Replacements in a minibinder against a DUF86 domain-containing protein

The target was a DUF86 domain-containing protein.

Target sequence: MHPDSAALLWDARSAATAISHFIAGVDRSDYLEDALRRRAVEREFEIAGEALGRLRHIDPSTAARVPRLAEAVGMRNILIHGYATVVDERVYDTAVSDIPDLIDALTLLLAEAGSATPPTS

Starting binder sequence: SATAEEAVNLLEGLAKGVDYDKNLDKLEEIAEAIENNKGASKAAKEFAKLMKEFKKLSDEIDERGDATEEERKEMKKLYKEIKKALKEYGQ

The two are predicted to dock like this:
């Protein structure tokens, strides 16, 4: 594992955990009606996708063990650059379907790195 | 026309978000080739101009790690204009 991978894994898991928190007990209709929550979830997807994109660049072998990494990076690119229409239902569905497995994989990888310590920023 | 077809495929890749940097770099290469071609059509030149503006703004957003609402609007506008110019270029 690359020496800088643990910080990226930590950033990705922190963002994914925040998404899980923001959607806990929230059904789709409530999500679609809550603009503040949608913005918060979108920002955390941007953070997670950026960290995972950087991880893929510096440590491809570790990144290959992250489920649906390409989809997370793709979500970030659409959200951060704004060039395509964001479908709020797709963001919600991605959060519900993908985030639990993502958190589990990142937690395992961080345990292997011997680090659960957040980066110093 | 073959170049235009390649650009269409790359632009569709941007809409999906997958391989964003790779697709954007290839589109910029196509834009550069058009700029070096004195016989390029008006539509091809417009595509090349818009594509370079899109890349510049995309790189600025990536460097900061966030986009303002105005920058998101401009990216969306450029994307639409690029699609229009590319449709005309491919004729």
């Amino acid at each position: 594992m690359h020496p800088d991978s643990a910080a990226l894994l930590w950033d990705a898991r922190s963002a994914a955990t925040a998404i899980s928190h923001f959607i806990a007990g929230v059904d789709r209709s409530d999500y679609l009606e809550d603009a503040l929550r949608r913005r918060a979830v979108e920002r955390e997807f941007e953070i997670a996708g950026e960290a995972l994109g950087r991880l893929r660049h510096i440590d491809p072998s570790t990144a290959a063990r992250v489920p649906r990494l390409a989809e997370a990076v793709g979500m970030r690119n659409i959200l951060i650059h704004g060039y395509a229409t964001v479908v709020d239902e797709r963001v919600y569905d991605t959060a519900v379907s993908d985030i639990p497995d993502l958190i589990d994989a990142l937690t395992l990888l961080l345990a292997e790195a011997g680090s659960a310590t957040p980066p110093t920023s | 026309s073959a170049t235009a077809e390649e650009a269409v495929n790359l632009l569709e890749g941007l809409a999906k978000g997958v391989d964003y940097d790779k697709n954007l770099d290839k589109l910029e290469e196509i834009a550069e080739a058009i700029e070096n071609n004195k016989g390029a059509s008006k539509a091809a030149k417009e595509f090349a101009k818009l594509m370079k503006e899109f890349k510049k703004l995309s790189d600025e957003i990536d460097e900061r790690g966030d986009a303002t609402e105005e920058e998101r609007k401009e990216m969306k506008k450029l994307y639409k204009e690029i699609k229009k110019a590319l449709k005309e270029y491919g004729q």

All structures and binding outcomes here were predicted by computation, and none was measured.

(1) The first variant changed the binder's tyrosine 20 to serine, aspartate 62 to tryptophan and methionine 75 to asparagine. Tyr20 and Met75 had rested against target His81 and Tyr83, with Tyr20 also reaching target Asn77. Asp62 had formed a salt bridge with target Arg76 and a hydrogen bond with target His81. The variant ranked worse than the starting design, which remained the incumbent, the best design so far. It could not be placed reliably on the target, and no single replacement could be blamed.

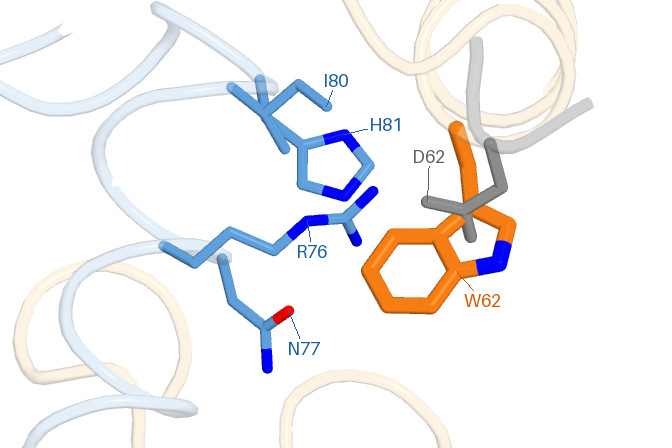
Aspartate 62 to tryptophan, with the old side chain gray, the new one orange, and target Arg76, Asn77, Ile80 and His81 blue. Only one of the repeated predictions is pictured each time, with dashes for its possible hydrogen bonds; the text counts only contacts that most of the models share.

(2) Aspartate 62 to proline altered only the binder's partner for target Arg76 and His81. This variant was predicted to bind worse, and its position on the target was uncertain. Proline carries no charge and tends to disrupt helices, so it may have both broken those bonds and distorted the binder's third helix.

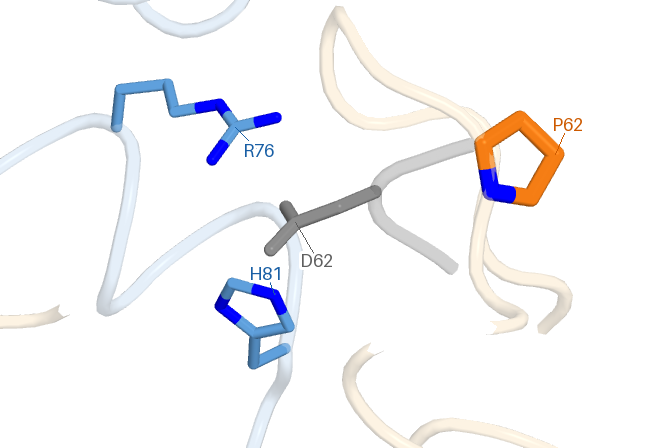
Aspartate 62 to proline, laid onto the earlier design's pose, with target Arg76 and His81.

(3) Valine 18 to methionine lengthened a binder loop residue that had only grazed target Ala70 and Gly74. The ranking was essentially unchanged, and the incumbent stayed. Methionine reached target Glu71, but that contact apparently added little.

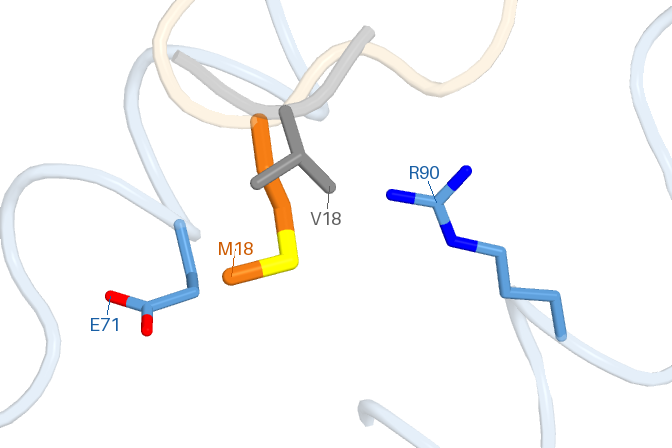
Valine 18 to methionine, with the old binder laid onto the new pose beside target Glu71 and Arg90.

(4) In the binder's fourth helix, methionine 75 to valine shortened a side chain that had lain against target His81 and Tyr83. The variant ranked worse, with no dependable model of the complex. Valine probably lacked the reach to cover both rings, and its branching near the backbone suits a helix less well.

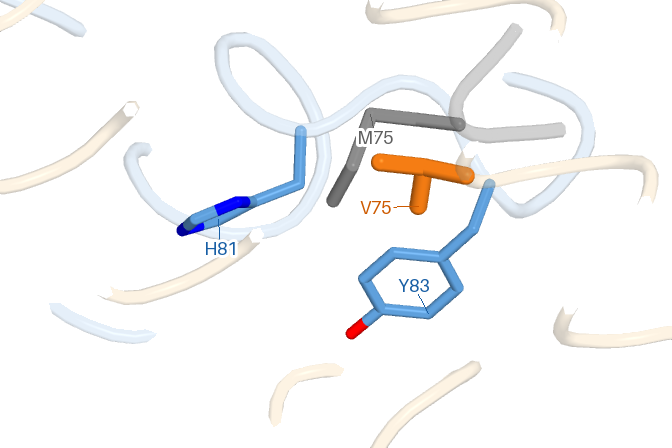
Methionine 75 to valine, with target His81 and Tyr83.

(5) Aspartate 62 to glutamine put a neutral amide in place of the acid bonded to target Arg76 and His81. Predicted binding was worse, and no clear binding arrangement emerged. Glutamine can still form hydrogen bonds, which suggested that the charge or shorter length of aspartate mattered.

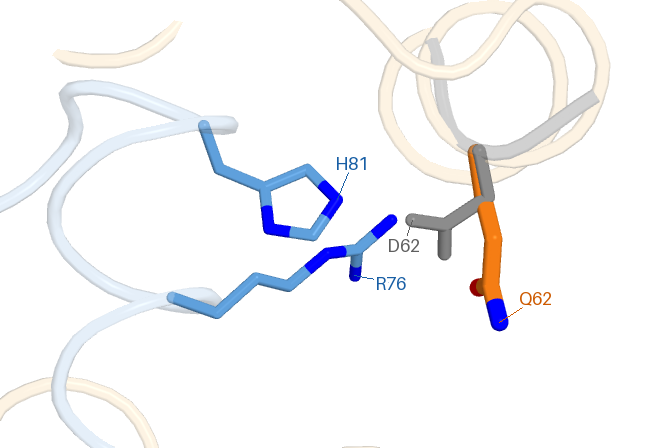
Aspartate 62 to glutamine, laid onto the earlier design's pose, with target Arg76 and His81.

(6) Serine 58 to aspartate changed a third-helix residue that had hydrogen-bonded to target His81. It ranked worse than the incumbent. The new contacts could not be trusted, but partly burying a charge one helical turn from the binder's own Asp62 may have been costly.

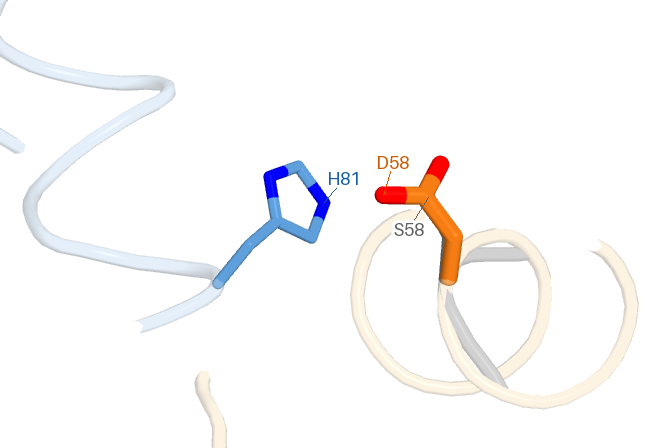
Serine 58 to aspartate, laid onto the earlier design's pose, with target His81.

(7) Arginine 72 to glycine removed a side chain from the binder's fourth helix. On the target, it had made a salt bridge with Glu46, hydrogen-bonded to the Leu79 backbone and leaned on Ile80 and Gly82. The variant was predicted to bind worse and had no well-defined placement. Glycine probably left that stretch of the target uncovered, and may have loosened the helix.

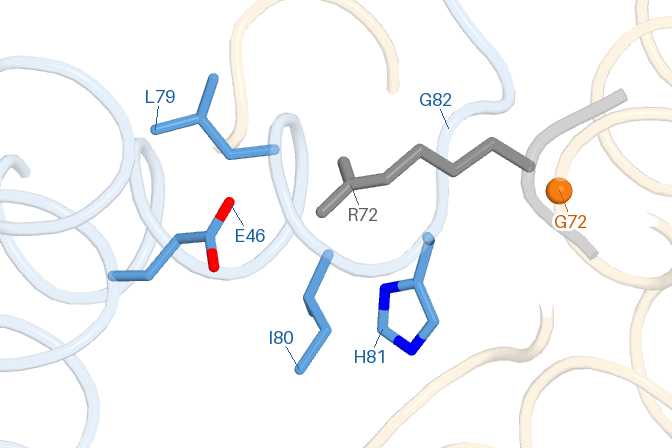
Arginine 72 to glycine, with target Glu46, Leu79, Ile80, His81 and Gly82.

(8) This variant combined phenylalanine 54 to tryptophan, arginine 72 to tryptophan and tyrosine 79 to glutamine. Binder Phe54 and Tyr79 had both touched target Tyr83, while Arg72 had spanned target Glu46, Leu79, Ile80 and Gly82. It ranked far worse, and the complex could not be modelled with confidence. Crowding by the tryptophans and the loss of an aromatic neighbour for target Tyr83 were both plausible causes, but could not be separated.

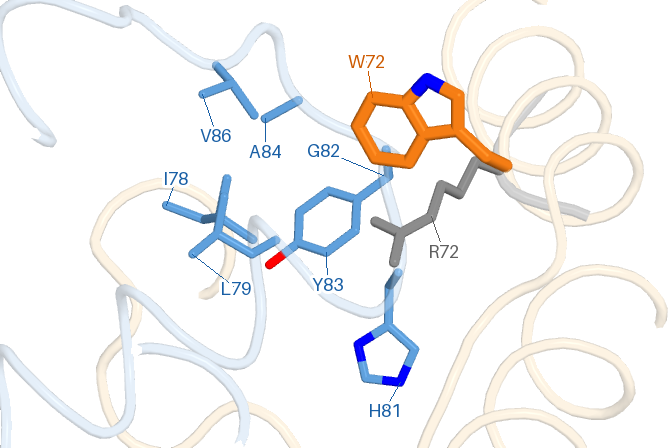
Arginine 72 to tryptophan, laid onto the earlier design's pose, with target Ile78, Leu79, His81, Gly82, Tyr83, Ala84 and Val86.

(9) Lysine 76 to tyrosine placed a ring where the binder had only brushed target Gly82, Tyr83 and Thr85. The result ranked worse and gave no reliable structure. Those faint original contacts did not explain the outcome, though a rigid ring may have fitted less easily than flexible lysine.

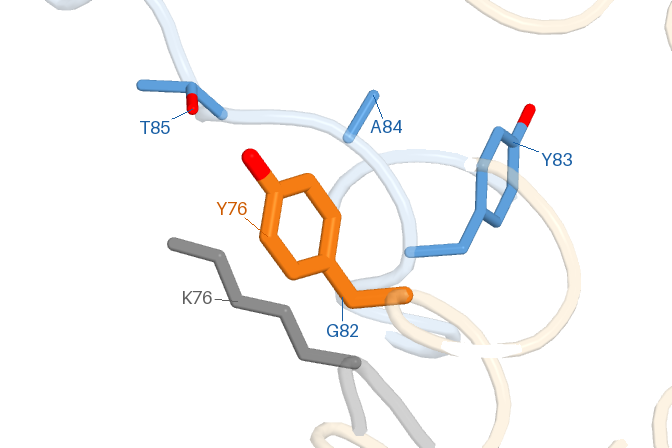
Lysine 76 to tyrosine, with target Gly82, Tyr83, Ala84 and Thr85.

(10) Arginine 72 to histidine put a compact ring in place of the long side chain that had reached target Glu46, Leu79, Ile80 and Gly82. The variant was predicted to bind better and became the incumbent. His72 gave up the salt bridge, hydrogen-bonded to the backbone of target Ile80, and nestled against target Ile80, His81 and Gly82. Binder Leu14 gained packing against target Tyr83, as did Lys76 against target Gly82 and Tyr83. A close fit along this segment seemed to matter more than pairing charges with target Glu46.

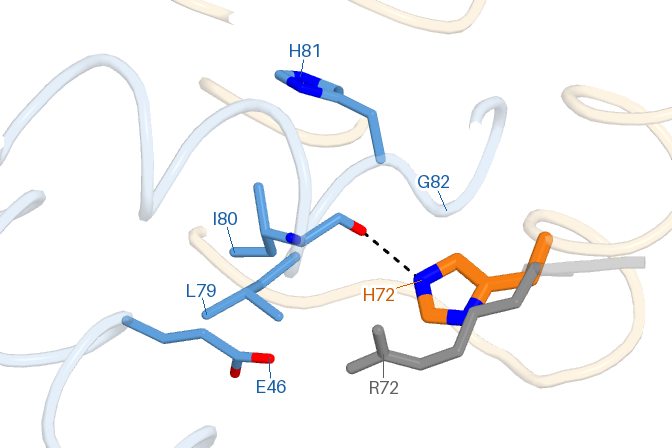
Arginine 72 to histidine, with target Glu46, Leu79, Ile80, His81 and Gly82.

(11) Tyrosine 20 to histidine, serine 58 to valine and aspartate 66 to glutamine came together. In the incumbent, Tyr20 had touched target Asn77, His81 and Tyr83, Ser58 had hydrogen-bonded to target His81, and Asp66 had only skimmed target Arg43 and Ile80. The variant ranked better, and all three replacements were carried forward. His20 stayed against target Asn77 and His81 and hydrogen-bonded to target Tyr83. Val58 pressed on target His81, and Gln66 on target Arg43. Nearby, Asp62 gained packing against target His81 while His72 lost it, and Lys76 traded its packing for a hydrogen bond to the backbone of target Gly82. Nonpolar cover for target His81 may have helped, but no replacement was tested alone.

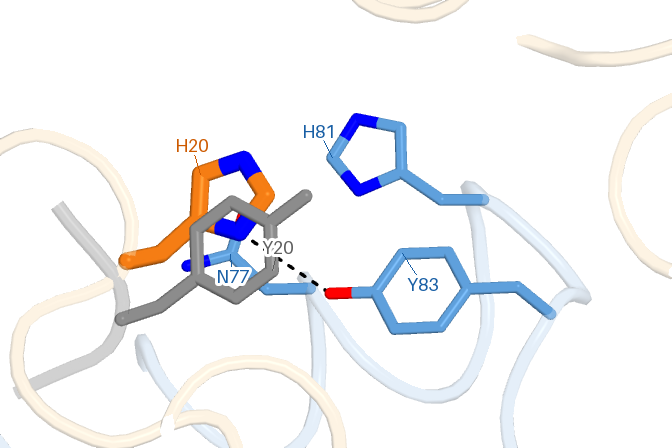
Tyrosine 20 to histidine, with target Asn77, His81 and Tyr83.

(12) The next variant changed leucine 14 to phenylalanine, alanine 15 to serine and tyrosine 79 to histidine. Binder Leu14 and Tyr79 had flanked target Tyr83, with Leu14 also making a backbone hydrogen bond to it, while Ala15 had lightly touched target Ile78, Tyr83 and Ala84. Binding was predicted to be far worse. Phe14 and His79 still met target Tyr83, and His79 hydrogen-bonded to its backbone. However, the hydrogen bonds from binder positions 14 and 20 to that tyrosine disappeared, as did the one from Lys76 to target Gly82. Together, the replacements probably disturbed the fit around this target loop.

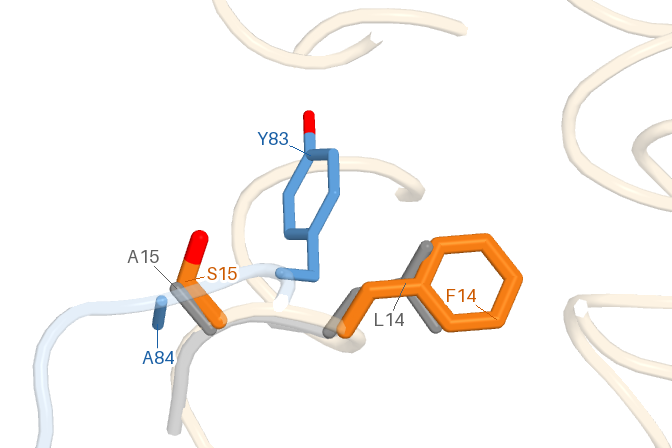
Leucine 14 to phenylalanine and alanine 15 to serine, with target Tyr83 and Ala84.

(13) Aspartate 62 to glutamine was tried on the current incumbent, where Asp62 paired with target Arg76 and both touched and hydrogen-bonded to target His81. The variant ranked far worse, and its placement was unresolved. The likeliest reading was that a neutral amide could not stand in for the salt bridge.

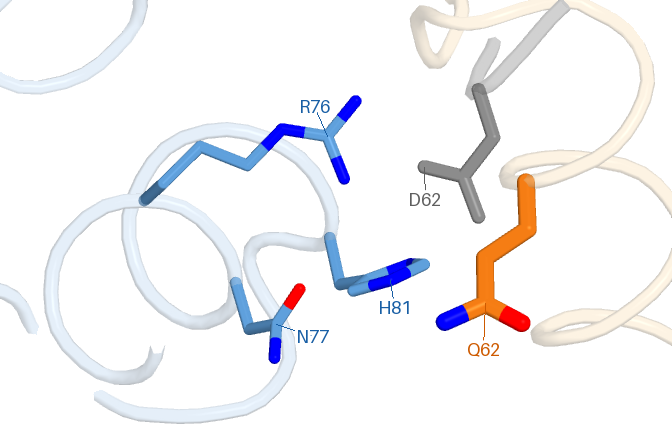
Aspartate 62 to glutamine, with target Arg76, Asn77 and His81.

(14) Glycine 13 to alanine added a methyl group in the binder's first helix, at a position without lasting target contact. It ranked better and became the incumbent. Ala13 made no steady contact either, while Lys76 regained packing against target Gly82 and His20 lost its hydrogen bond to target Tyr83. These shifts did not clearly explain the gain. Alanine favors helices more than glycine does, so it may have steadied the binder's fold.

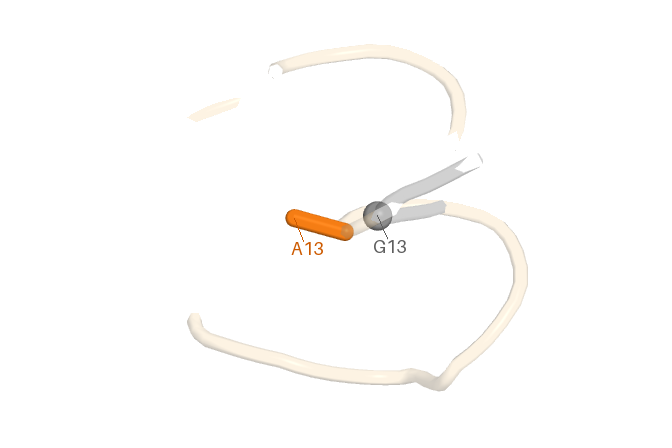
Glycine 13 to alanine, with no target residue near enough to draw.

(15) Leucine 57 to threonine changed a third-helix residue that had no consistent contact with the target. The variant ranked about level with the incumbent and was not kept. Thr57 likewise stayed off the target, and Lys76 lost its packing against target Gly82, apparently at little cost.

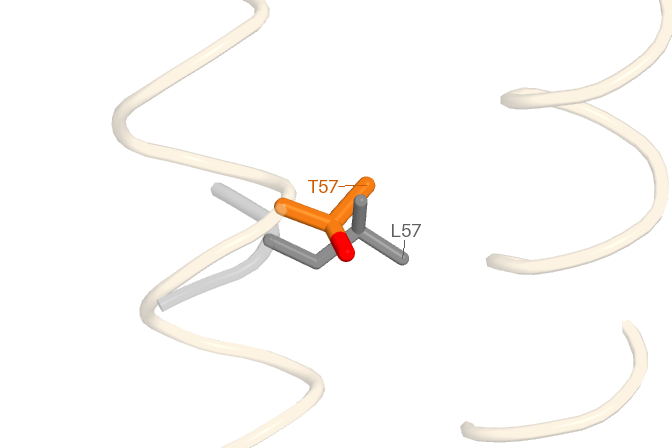
Leucine 57 to threonine, with no target residue near enough to draw.

(16) Phenylalanine 54 to methionine replaced a third-helix ring that had sat against target Tyr83. This variant was predicted to bind better and took over as the incumbent. Met54 kept the contact, binder Ala15 and His20 closed against the same tyrosine, and His20 recovered its hydrogen bond to it. Leu14 lost its backbone hydrogen bond to target Tyr83, and Lys76 its packing against target Gly82. Flexible methionine may have let the tyrosine settle more snugly among its neighbours.

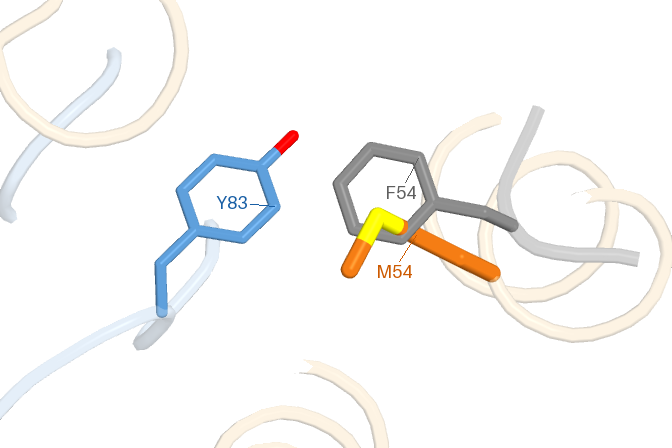
Phenylalanine 54 to methionine, with target Tyr83.

That last variant was the best overall. It ranked far better than the starting design, and its interface was predicted with confidence. Its new residues were Ala13, His20, Met54, Val58, Gln66 and His72.

Final binder sequence: SATAEEAVNLLEALAKGVDHDKNLDKLEEIAEAIENNKGASKAAKEFAKLMKEMKKLVDEIDERGQATEEEHKEMKKLYKEIKKALKEYGQ

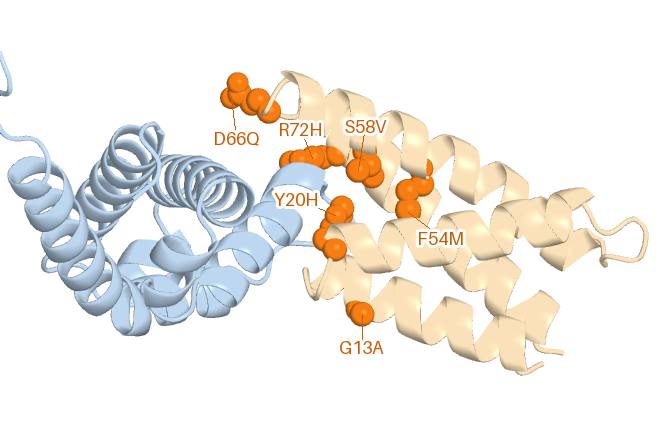
The whole final complex, with the target pale blue, the binder pale orange and the side chains that differ from the start as orange spheres.

The predictions favored a binder that enclosed target His81 and Tyr83. Around the tyrosine, that meant largely nonpolar side chains at binder Leu14, Ala15, Met54, Met75 and Tyr79, with methionine preferred to phenylalanine at 54. Binder Val58, Ile61 and Met75 covered the histidine, and His20 hydrogen-bonded to both target residues. The predictions also favored aspartate at binder position 62, opposite target Arg76, a compact hydrogen-bonding ring at 72, against the backbone of target Leu79 and Ile80, and helix-forming alanine at 13. Binder Gln66 and Lys76 supplied polar side chains beside target Arg43 and Thr85, respectively.

On the binder, the predictions argued against removing the charge at 62, adding an acid at 58, shortening Met75 to valine, stripping the side chain from 72 or placing tyrosine at 76. Larger aromatics at 14, 54 and 72 and polar substitutes for Tyr79 appeared only in combinations that ranked far worse, so they remained suspect without being individually ruled out.